# Nanobody substitutions at the SdhE interface

The target was the FAD assembly factor SdhE from Pseudomonadota.

Target sequence: MNDDVEIRKLKWRCRRGMRELDQLLERWLDTSWRQSGTADRATFLRLLDSEDDRLWKWFLGHEDAPDAELQSLIERIRTR

Starting nanobody, numbered sequentially along the chain: QVQLVESGGGLVRTGGSLRLSCAASGSILSRNNVKWYRQAPGLQREWIATISTSGSTLYASSVEGRFTGSRENEETVYLYLNNLEPEDTAVYYCEVDDYDTYTEYWGQGTQVTVSS

Folding the sequences together gives this model.
């Protein structure tokens, strides 16, 4: 699958219904996905597999993610 | 073919209330987040609310505390508009991003007009 098609499909998965979250996810996908190694790409895919209600709480800062890899990625997404 | 239909708009006085509906047959509403937007004349369309598949809600700051979204059933979602002000005058749309078909579905909109 070429990266442009994959990125377009991933952008659909970034639509979680919270505007600030959706913008942060899309920005990371646009700026970081192509340069990311397999570990960071896998962590981003796990993040996108999470329920919307949990993602909302994590990005609002109301709840920490269940593991350090997700939490570290969330913190990087929120600050960049 | 999927069709989202908004209804419940109308003319109300400042301080009044309305209940908007978003309806669609099948499971399109129950399997996706339902978003509400509005567009006032000459302005860009504005996101105002999201109702998740579990019924959790988020609101834009401009409407938080006054508007309440809820799911009625698999085929109907409501948006309650309370304490309406003239700046709430707009066409209100419901929208779904359907991951199964990679398609945005929009309703035709329902007009809300708030008089002073």
């Amino acid at each position: 699958m070429n990266d442009d098609v994959e990125i377009r499909k991933l952008k659909w998965r970034c639509r979680r219904g919270m505007r600030e979250l959706d913008q942060l996810l899309e920005r990371w996908l646009d700026t970081s996905w192509r340069q990311s190694g397999t570990a960071d790409r896998a962590t981003f895919l796990r993040l996108l597999d999470s329920e919307d209600d949990r993602l909302w709480k994590w990005f609002l800062g109301h709840e920490d993610a269940p593991d350090a890899e997700l939490q570290s990625l969330i913190e990087r997404i929120r600050t960049r | 073919q999927v069709q989202l239909v908004e209804s419940g708009g109308g003319l109300v006085r400042t301080g009044g209330s309305l209940r908007l509906s978003c309806a669609a047959s099948g499971s399109i509403l129950s399997r996706n987040n339902v978003k509400w937007y509005r567009q006032a004349p000459g302005l860009q369309r504005e996101w105002i609310a999201t109702i998740s598949t579990s019924g959790s809600t988020l609101y834009a700051s401009s409407v938080e505390g006054r508007f309440t979204g809820s799911r009625e059933n698999e085929e109907t979602v409501y948006l309650y508009l309370n304490n309406l002000e003239p700046e709430d005058t707009a066409v209100y749309y419901c929208e779904v991003d359907d991951y199964d078909t990679y398609t945005e579905y929009w309703g035709q909109g329902t007009q809300v007009t708030v008089s002073s």

All complexes were modelled, so both structures and binding outcomes are predictions rather than measurements.

## CDR2 and CDR3 beside target Asp53 and Trp12

The first round introduced p.Ile28Val and p.Ser54Asp, and the variant was predicted to bind far more weakly than the start. Binder Ile28, in CDR1, had made no consistent contact, whereas Ser54, in CDR2, had hydrogen-bonded to target Asp53. The variant could not be placed reliably on SdhE, plausibly because two negative carboxylates would face each other. The starting sequence remained the working design.

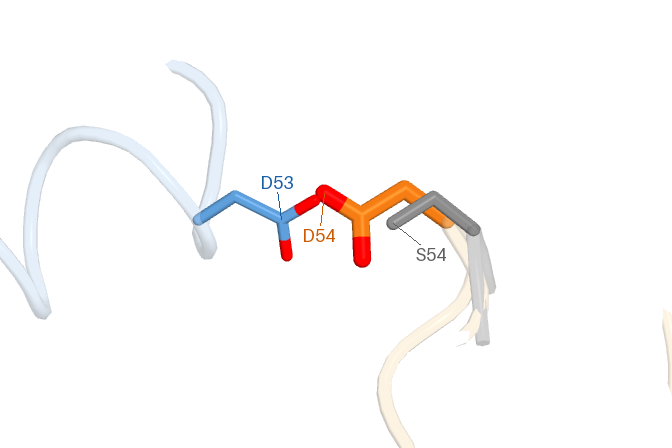
The p.Ser54Asp substitution overlaid on the earlier pose beside target Asp53, with the old side chain gray, the new one orange and the target blue. Throughout, dashed lines are the polar contacts of just the one model drawn; only those that persist from model to model count as bonds in the text.

Round two combined p.Thr57Val in CDR2 with p.Thr103Ser in CDR3, making the nanobody more likely to bind, by the model. Binder position 57 lost a glancing contact with target Trp56, and position 103 still only brushed target Trp12. Meanwhile, binder Tyr99 gained packing against target Trp12 and Arg13, which suggested an indirect benefit through the seating of CDR3. Both substitutions entered the working design.

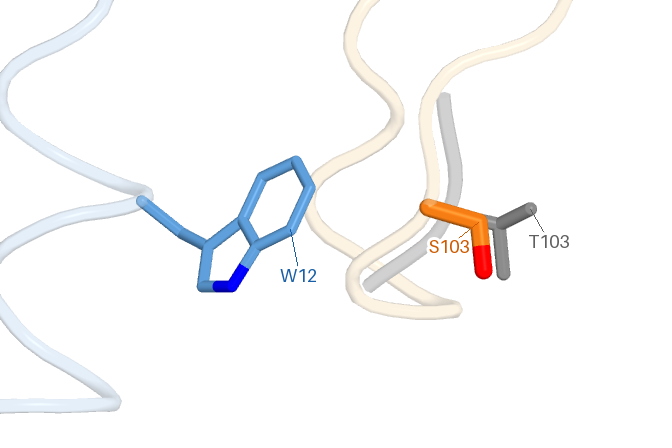
The p.Thr103Ser substitution beside target Trp12.

With p.Tyr99Met and p.Tyr102Ile, both in CDR3, the third variant was predicted to bind more weakly. Binder Met99 still lay against target Trp12 and Arg13 but lost tyrosine's hydrogen bond to the backbone of target Arg15. Binder Ile102 kept contact with target Trp12 while losing target Lys9. Either loss could have mattered, and the pair was dropped.

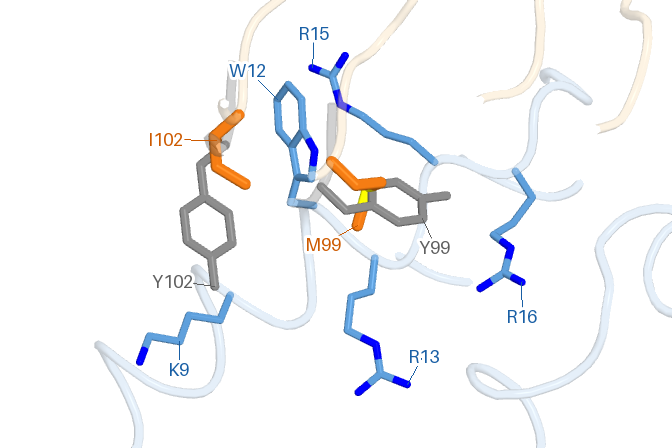
The p.Tyr99Met and p.Tyr102Ile substitutions among target Lys9, Trp12, Arg13 and Arg15.

## CDR2 against target Gly17 and Trp56

Round four brought p.Thr50Tyr and p.Thr53Lys, leaving the nanobody far less likely to bind, by the model. Binder Thr50 had hydrogen-bonded to the backbone of target Gly17 and nestled against that glycine and target Trp56. Binder Thr53 had only grazed target Glu51. No dependable complex emerged, perhaps because a tyrosine ring could not fit so close to the target backbone. Neither change was kept.

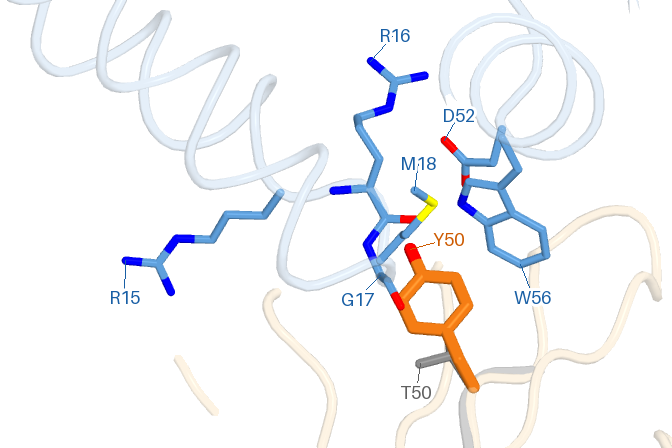
The p.Thr50Tyr substitution overlaid on the earlier pose near target Gly17, Met18 and Trp56.

In round five, p.Thr50Tyr came with p.Tyr99Ser, and the variant was predicted to bind much more weakly. Its placement was uncertain, and it was discarded. Serine was probably too short to reproduce binder Tyr99's packing and backbone hydrogen bond, although two similar outcomes with Tyr50 also cast suspicion on the shared substitution.

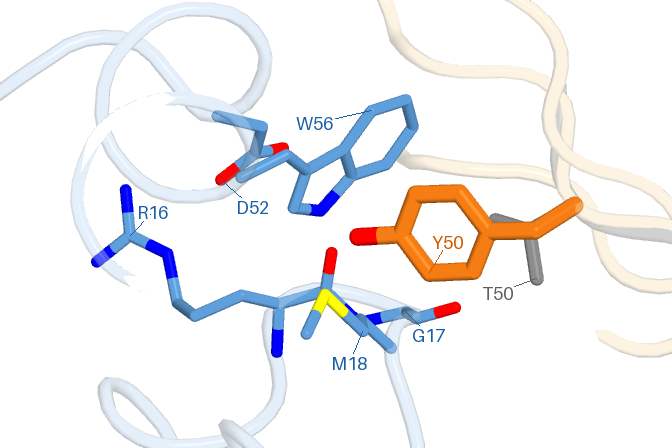
The p.Thr50Tyr substitution superimposed on the earlier pose beside target Arg16, Gly17 and Trp56.

## CDR3 along target Trp12 and Arg15

The sixth round, p.Asp98Leu with p.Ser103Thr, made binding far less likely, by the model. Both binder positions had only skimmed target Trp12, so their contacts did not explain why no credible complex formed. Since the starting design had accommodated Thr103, an effect of Leu98 on loop shape seemed the likelier cause. The working design was unchanged.

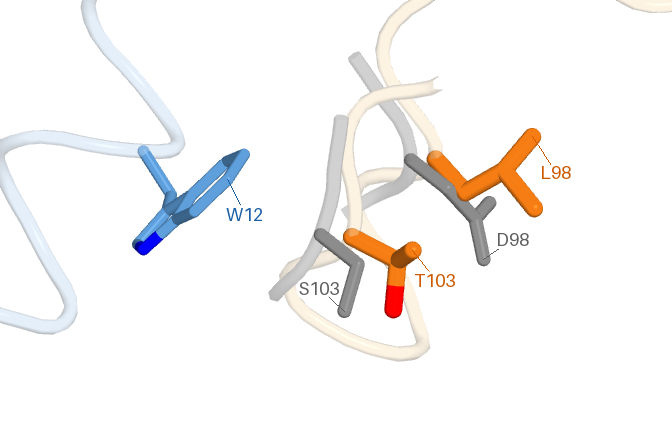
The p.Asp98Leu and p.Ser103Thr substitutions near target Trp12.

Round seven paired p.Tyr99Arg with p.Tyr102Leu, and the nanobody was predicted to bind more tightly. Binder Arg99 still rested on target Arg13, but gave up the target Trp12 contact and Arg15 backbone hydrogen bond, and put a positive charge near target Arg16. Binder Leu102 retained target Trp12 and lost target Lys9. Leucine suits a nonpolar indole face, yet these contacts did not account for the gain. Both substitutions were carried forward.

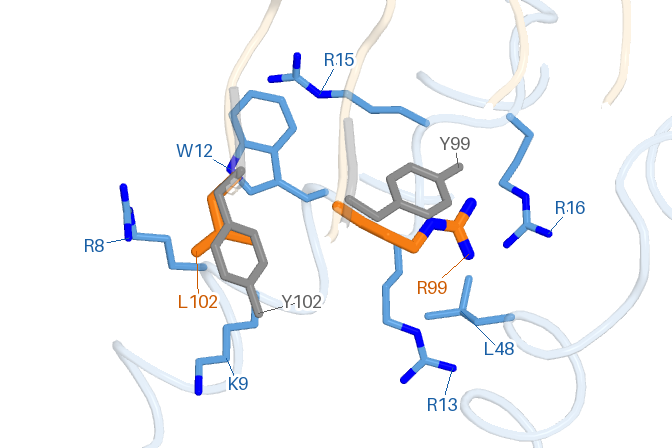
The p.Tyr99Arg and p.Tyr102Leu substitutions among target Lys9, Trp12, Arg13, Arg15 and Arg16.

After p.Asp97Asn and p.Ser103Leu, the eighth variant was predicted to bind far more weakly. Binder Asp97 had packed against target Trp12 and Arg15 and formed a salt bridge with the latter, while binder Ser103 was peripheral. Asparagine has roughly aspartate's shape without its charge, so a lost salt bridge could explain the lack of a reliable pose, though Leu103 may have contributed. Both were set aside.

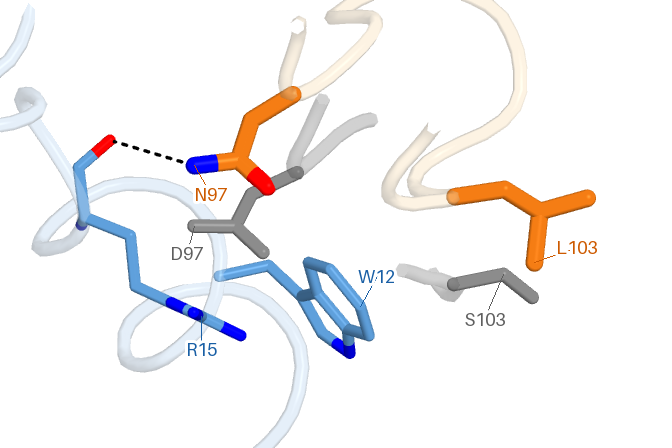
The p.Asp97Asn and p.Ser103Leu substitutions beside target Trp12 and Arg15.

## Around target Glu51 and the two interface tryptophans

Round nine tested p.Thr53Pro and p.Leu102Tyr, which left the nanobody less likely to bind, by the model. Binder position 53 traded a faint contact with target Glu51 for one with target Asp52. Binder Tyr102 reached target Lys9 as well as Trp12, but the wider contact was not enough. Proline may have constrained CDR2, or leucine may have fitted better at 102. Neither substitution was retained.

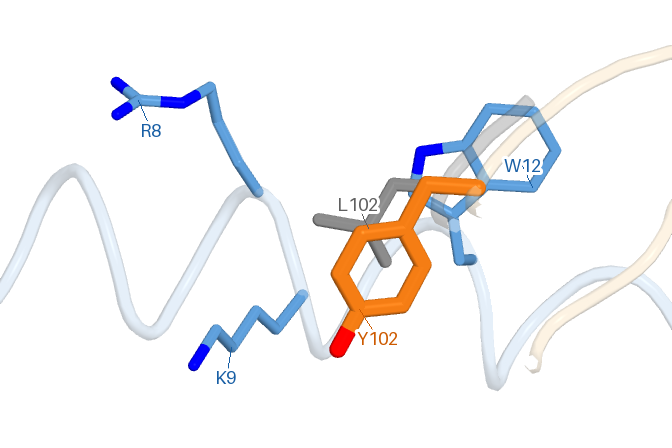
The p.Leu102Tyr substitution beside target Arg8, Lys9 and Trp12.

The tenth variant carried p.Leu58Phe and p.Leu102Phe and was predicted to bind much more weakly. Binder Leu58, in CDR2, had lain against target Met18 and Trp56, and binder Leu102 against target Trp12. Phenylalanine preserved hydrophobicity, but its rigid ring may have been a poor fit at either site. The variant had no convincing binding position and was dropped.

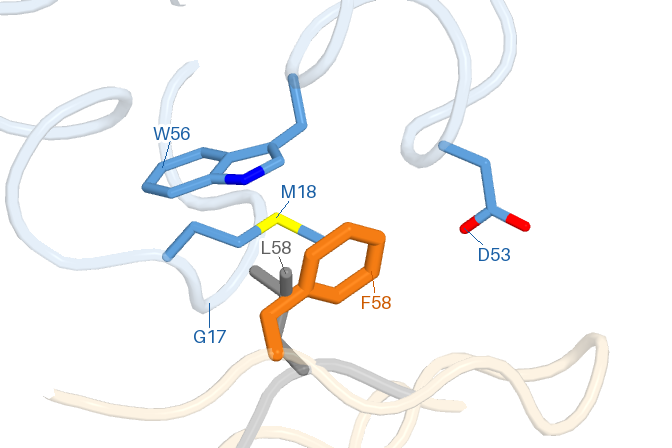
The p.Leu58Phe substitution near target Met18 and Trp56.

In round eleven, p.Thr53Arg and p.Glu104Ser made the nanobody more likely to bind, by the model. Binder Arg53 formed a salt bridge with target Glu51, which threonine had hardly reached, despite approaching the positive target Arg16. In CDR3, binder Ser104 only brushed target Trp12 and Arg15, where glutamate had provided packing and a salt bridge, respectively. The new charge pair may have outweighed those losses, but neither substitution was tested alone. Both joined the working design.

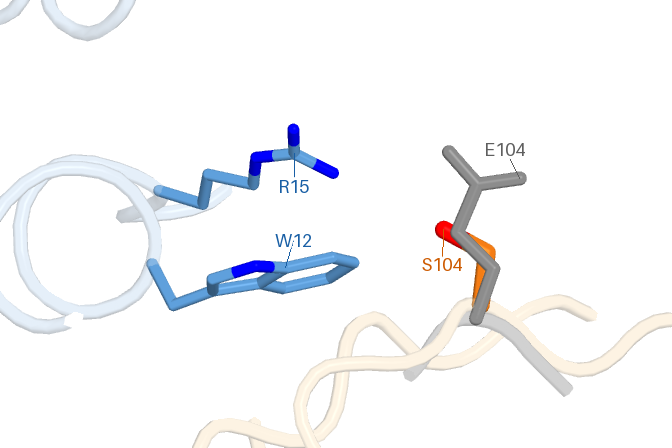
The p.Glu104Ser substitution beside target Trp12 and Arg15.

Round twelve combined p.Thr50Phe with p.Leu102Tyr, and binding was predicted to be far weaker. Phenylalanine lacked the hydroxyl of binder Thr50 and added bulk beside target Gly17 and Trp56. Earlier complexes had accommodated binder Tyr102, so position 50 was the more probable reason that no trustworthy pose appeared. The pair was rejected.

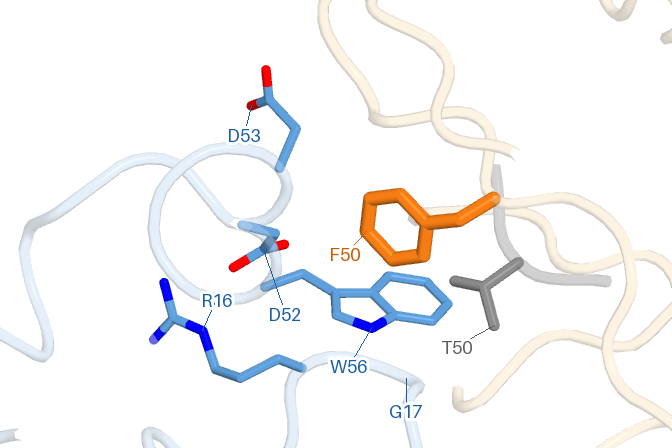
The p.Thr50Phe substitution near target Gly17 and Trp56.

With p.Leu58Val and p.Leu102Met, the thirteenth variant was far less likely to bind, by the model. Binder Val58 still contacted target Met18 and Trp56, and binder Met102 still met target Trp12. The unchanged partners left the decline unexplained, although shorter valine or more flexible methionine might have packed less snugly. Both leucines stayed.

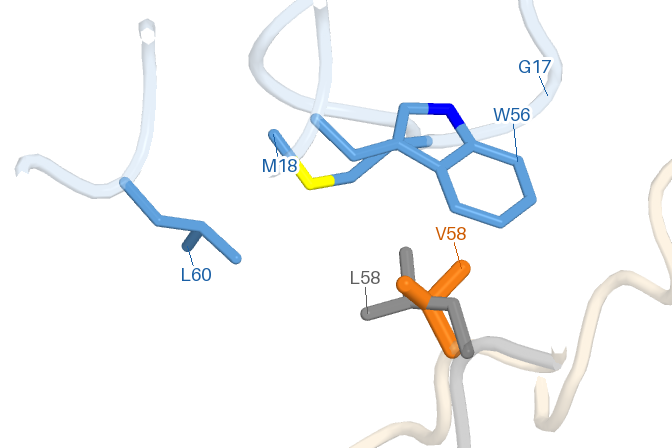
The p.Leu58Val substitution among target Met18, Trp56 and Leu60.

Round fourteen applied p.Arg99Tyr and p.Leu102Tyr, and the nanobody was predicted to bind much more weakly. Binder Tyr99 removed the positive charge near target Arg13 and Arg16, packed against target Trp12 and Arg13, and recovered the hydrogen bond to the target Arg15 backbone. Binder Tyr102 stayed on target Trp12, and binder Arg53 gained a salt bridge with target Asp52. These attractive contacts did not explain the outcome, which nevertheless agreed with round seven. Arg99 and Leu102 remained in the working design.

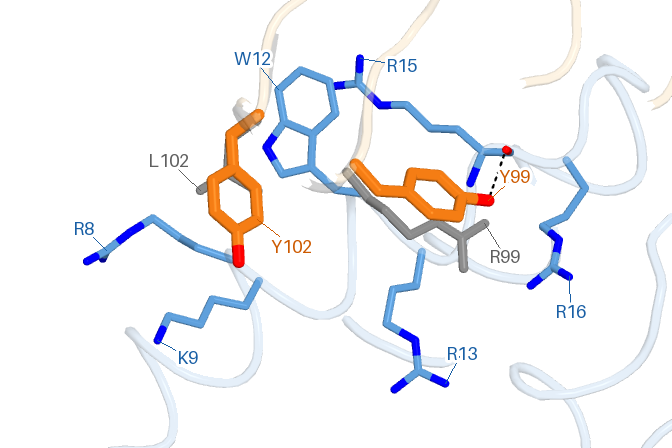
The p.Arg99Tyr and p.Leu102Tyr substitutions among target Trp12, Arg13, Arg15 and Arg16.

## The target's Arg15 to Met18 loop and nearby helices

The fifteenth round, p.Asp97Gln with p.Ser104Trp, made binding much less likely, by the model. Neutral glutamine could not replace binder Asp97's salt bridge to target Arg15, and tryptophan may have crowded target Trp12 and Arg15, which serine had only skimmed. No reliable complex was found, and neither change was adopted.

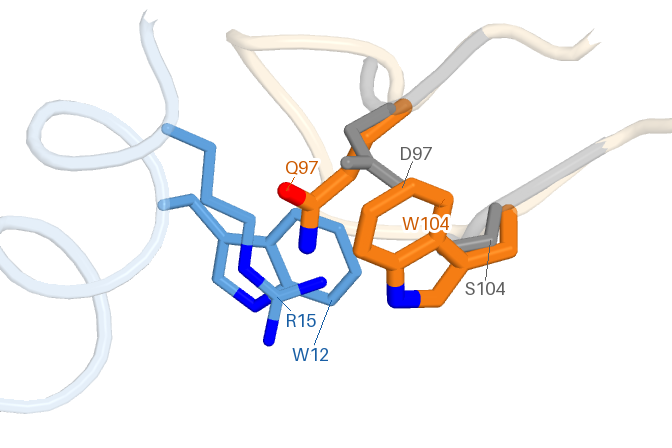
The p.Asp97Gln and p.Ser104Trp substitutions overlaid on the earlier pose beside target Trp12 and Arg15.

Round sixteen joined p.Ser56Phe to p.Asp97Asn, giving a variant predicted to bind far more weakly. Binder Ser56, in CDR2, had packed against and hydrogen-bonded to target Asp53, whose carboxylate would gain little from a phenyl ring. Binder Asn97 again removed the charge facing target Arg15. Either change could explain the uncertain placement, and both were discarded.

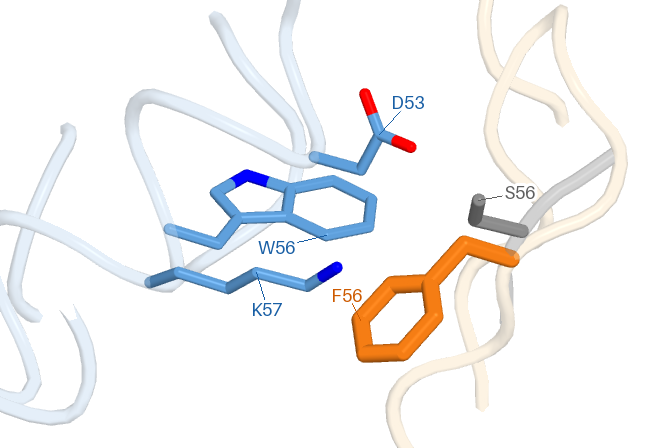
The p.Ser56Phe substitution beside target Asp53, Trp56 and Lys57.

Next, p.Thr50Leu and p.Ser54Glu left the nanobody far less likely to bind, by the model. Leucine offered no hydroxyl to the backbone of target Gly17, while glutamate replaced a hydrogen-bond partner of target Asp53 with a potentially repulsive charge. The variant lacked a dependable pose and was not kept.

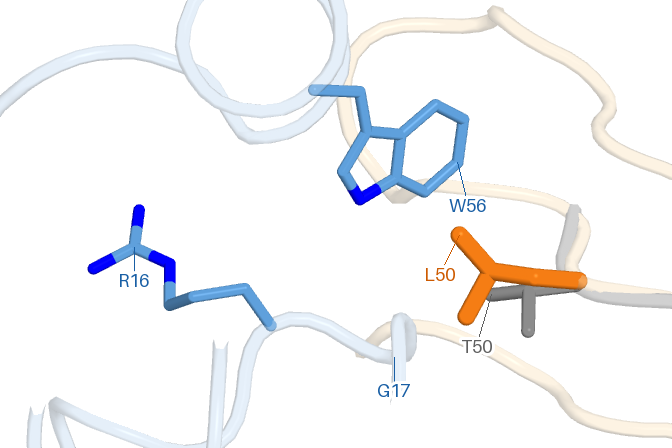
The p.Thr50Leu substitution overlaid on the earlier pose near target Arg16, Gly17 and Trp56.

In round eighteen, the variant with p.Leu102Ile and p.Ser104Ile was predicted to bind much more weakly. Binder Leu102 had rested on target Trp12, with binder Ser104 at the margin. Isoleucine branches close to the backbone and may have distorted this stretch of CDR3, but no credible complex was available to show it. The working design stood.

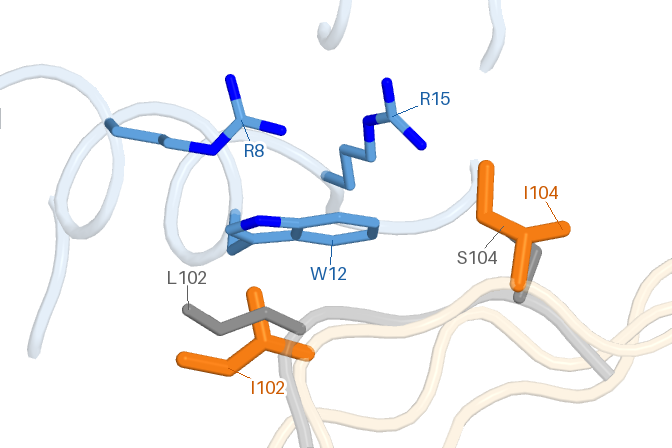
The p.Leu102Ile and p.Ser104Ile substitutions near target Arg8, Trp12 and Arg15.

Round nineteen introduced p.Asn33Gly and p.Thr50Gly, making binding far less likely, by the model. Binder Asn33, in CDR1, had hydrogen-bonded to target Asp52 and the backbone of target Arg16, while binder Thr50 had engaged target Gly17 and Trp56. Removing both side chains probably stripped away these anchors and loosened the loops. The variant could not be positioned with confidence and was dropped.

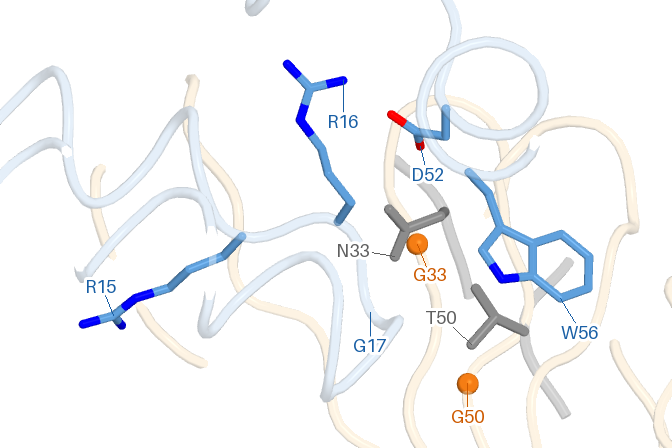
The p.Asn33Gly and p.Thr50Gly substitutions among target Arg16, Gly17, Asp52 and Trp56.

## The interface as a whole

The best design came from round eleven and carried p.Thr53Arg, p.Thr57Val, p.Tyr99Arg, p.Tyr102Leu, p.Thr103Ser and p.Glu104Ser. It was predicted to bind far more tightly than the start, with moderate confidence in its modelled interface.

Final sequence: QVQLVESGGGLVRTGGSLRLSCAASGSILSRNNVKWYRQAPGLQREWIATISRSGSVLYASSVEGRFTGSRENEETVYLYLNNLEPEDTAVYYCEVDDRDTLSSYWGQGTQVTVSS

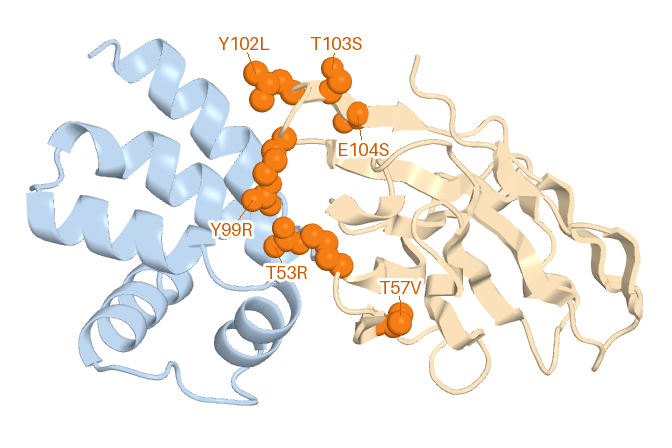
The final complex, with SdhE pale blue, the nanobody pale orange and side chains that differ from the start as orange spheres.

The predictions favored a binder that kept its polar anchors: Asn33 against target Arg16 and Asp52, compact Thr50 against target Gly17 and Trp56, serine hydroxyls at 54 and 56 beside target Asp53, and negative Asp97 opposite target Arg15. Binder Ser52 and Leu58 covered target Trp56, with Leu58 also reaching target Met18, while binder Leu102 covered target Trp12. The favored pairs included Arg99 with Leu102, for reasons the contacts did not reveal, and Ser104 with Arg53, which reached target Glu51.

The predictions disfavored variants with larger residues or glycine at binder position 50, acids at 54, neutral amides at 97, or replacements for the leucines at 58 and 102. Because substitutions always came in pairs, each single-position preference remained an inference.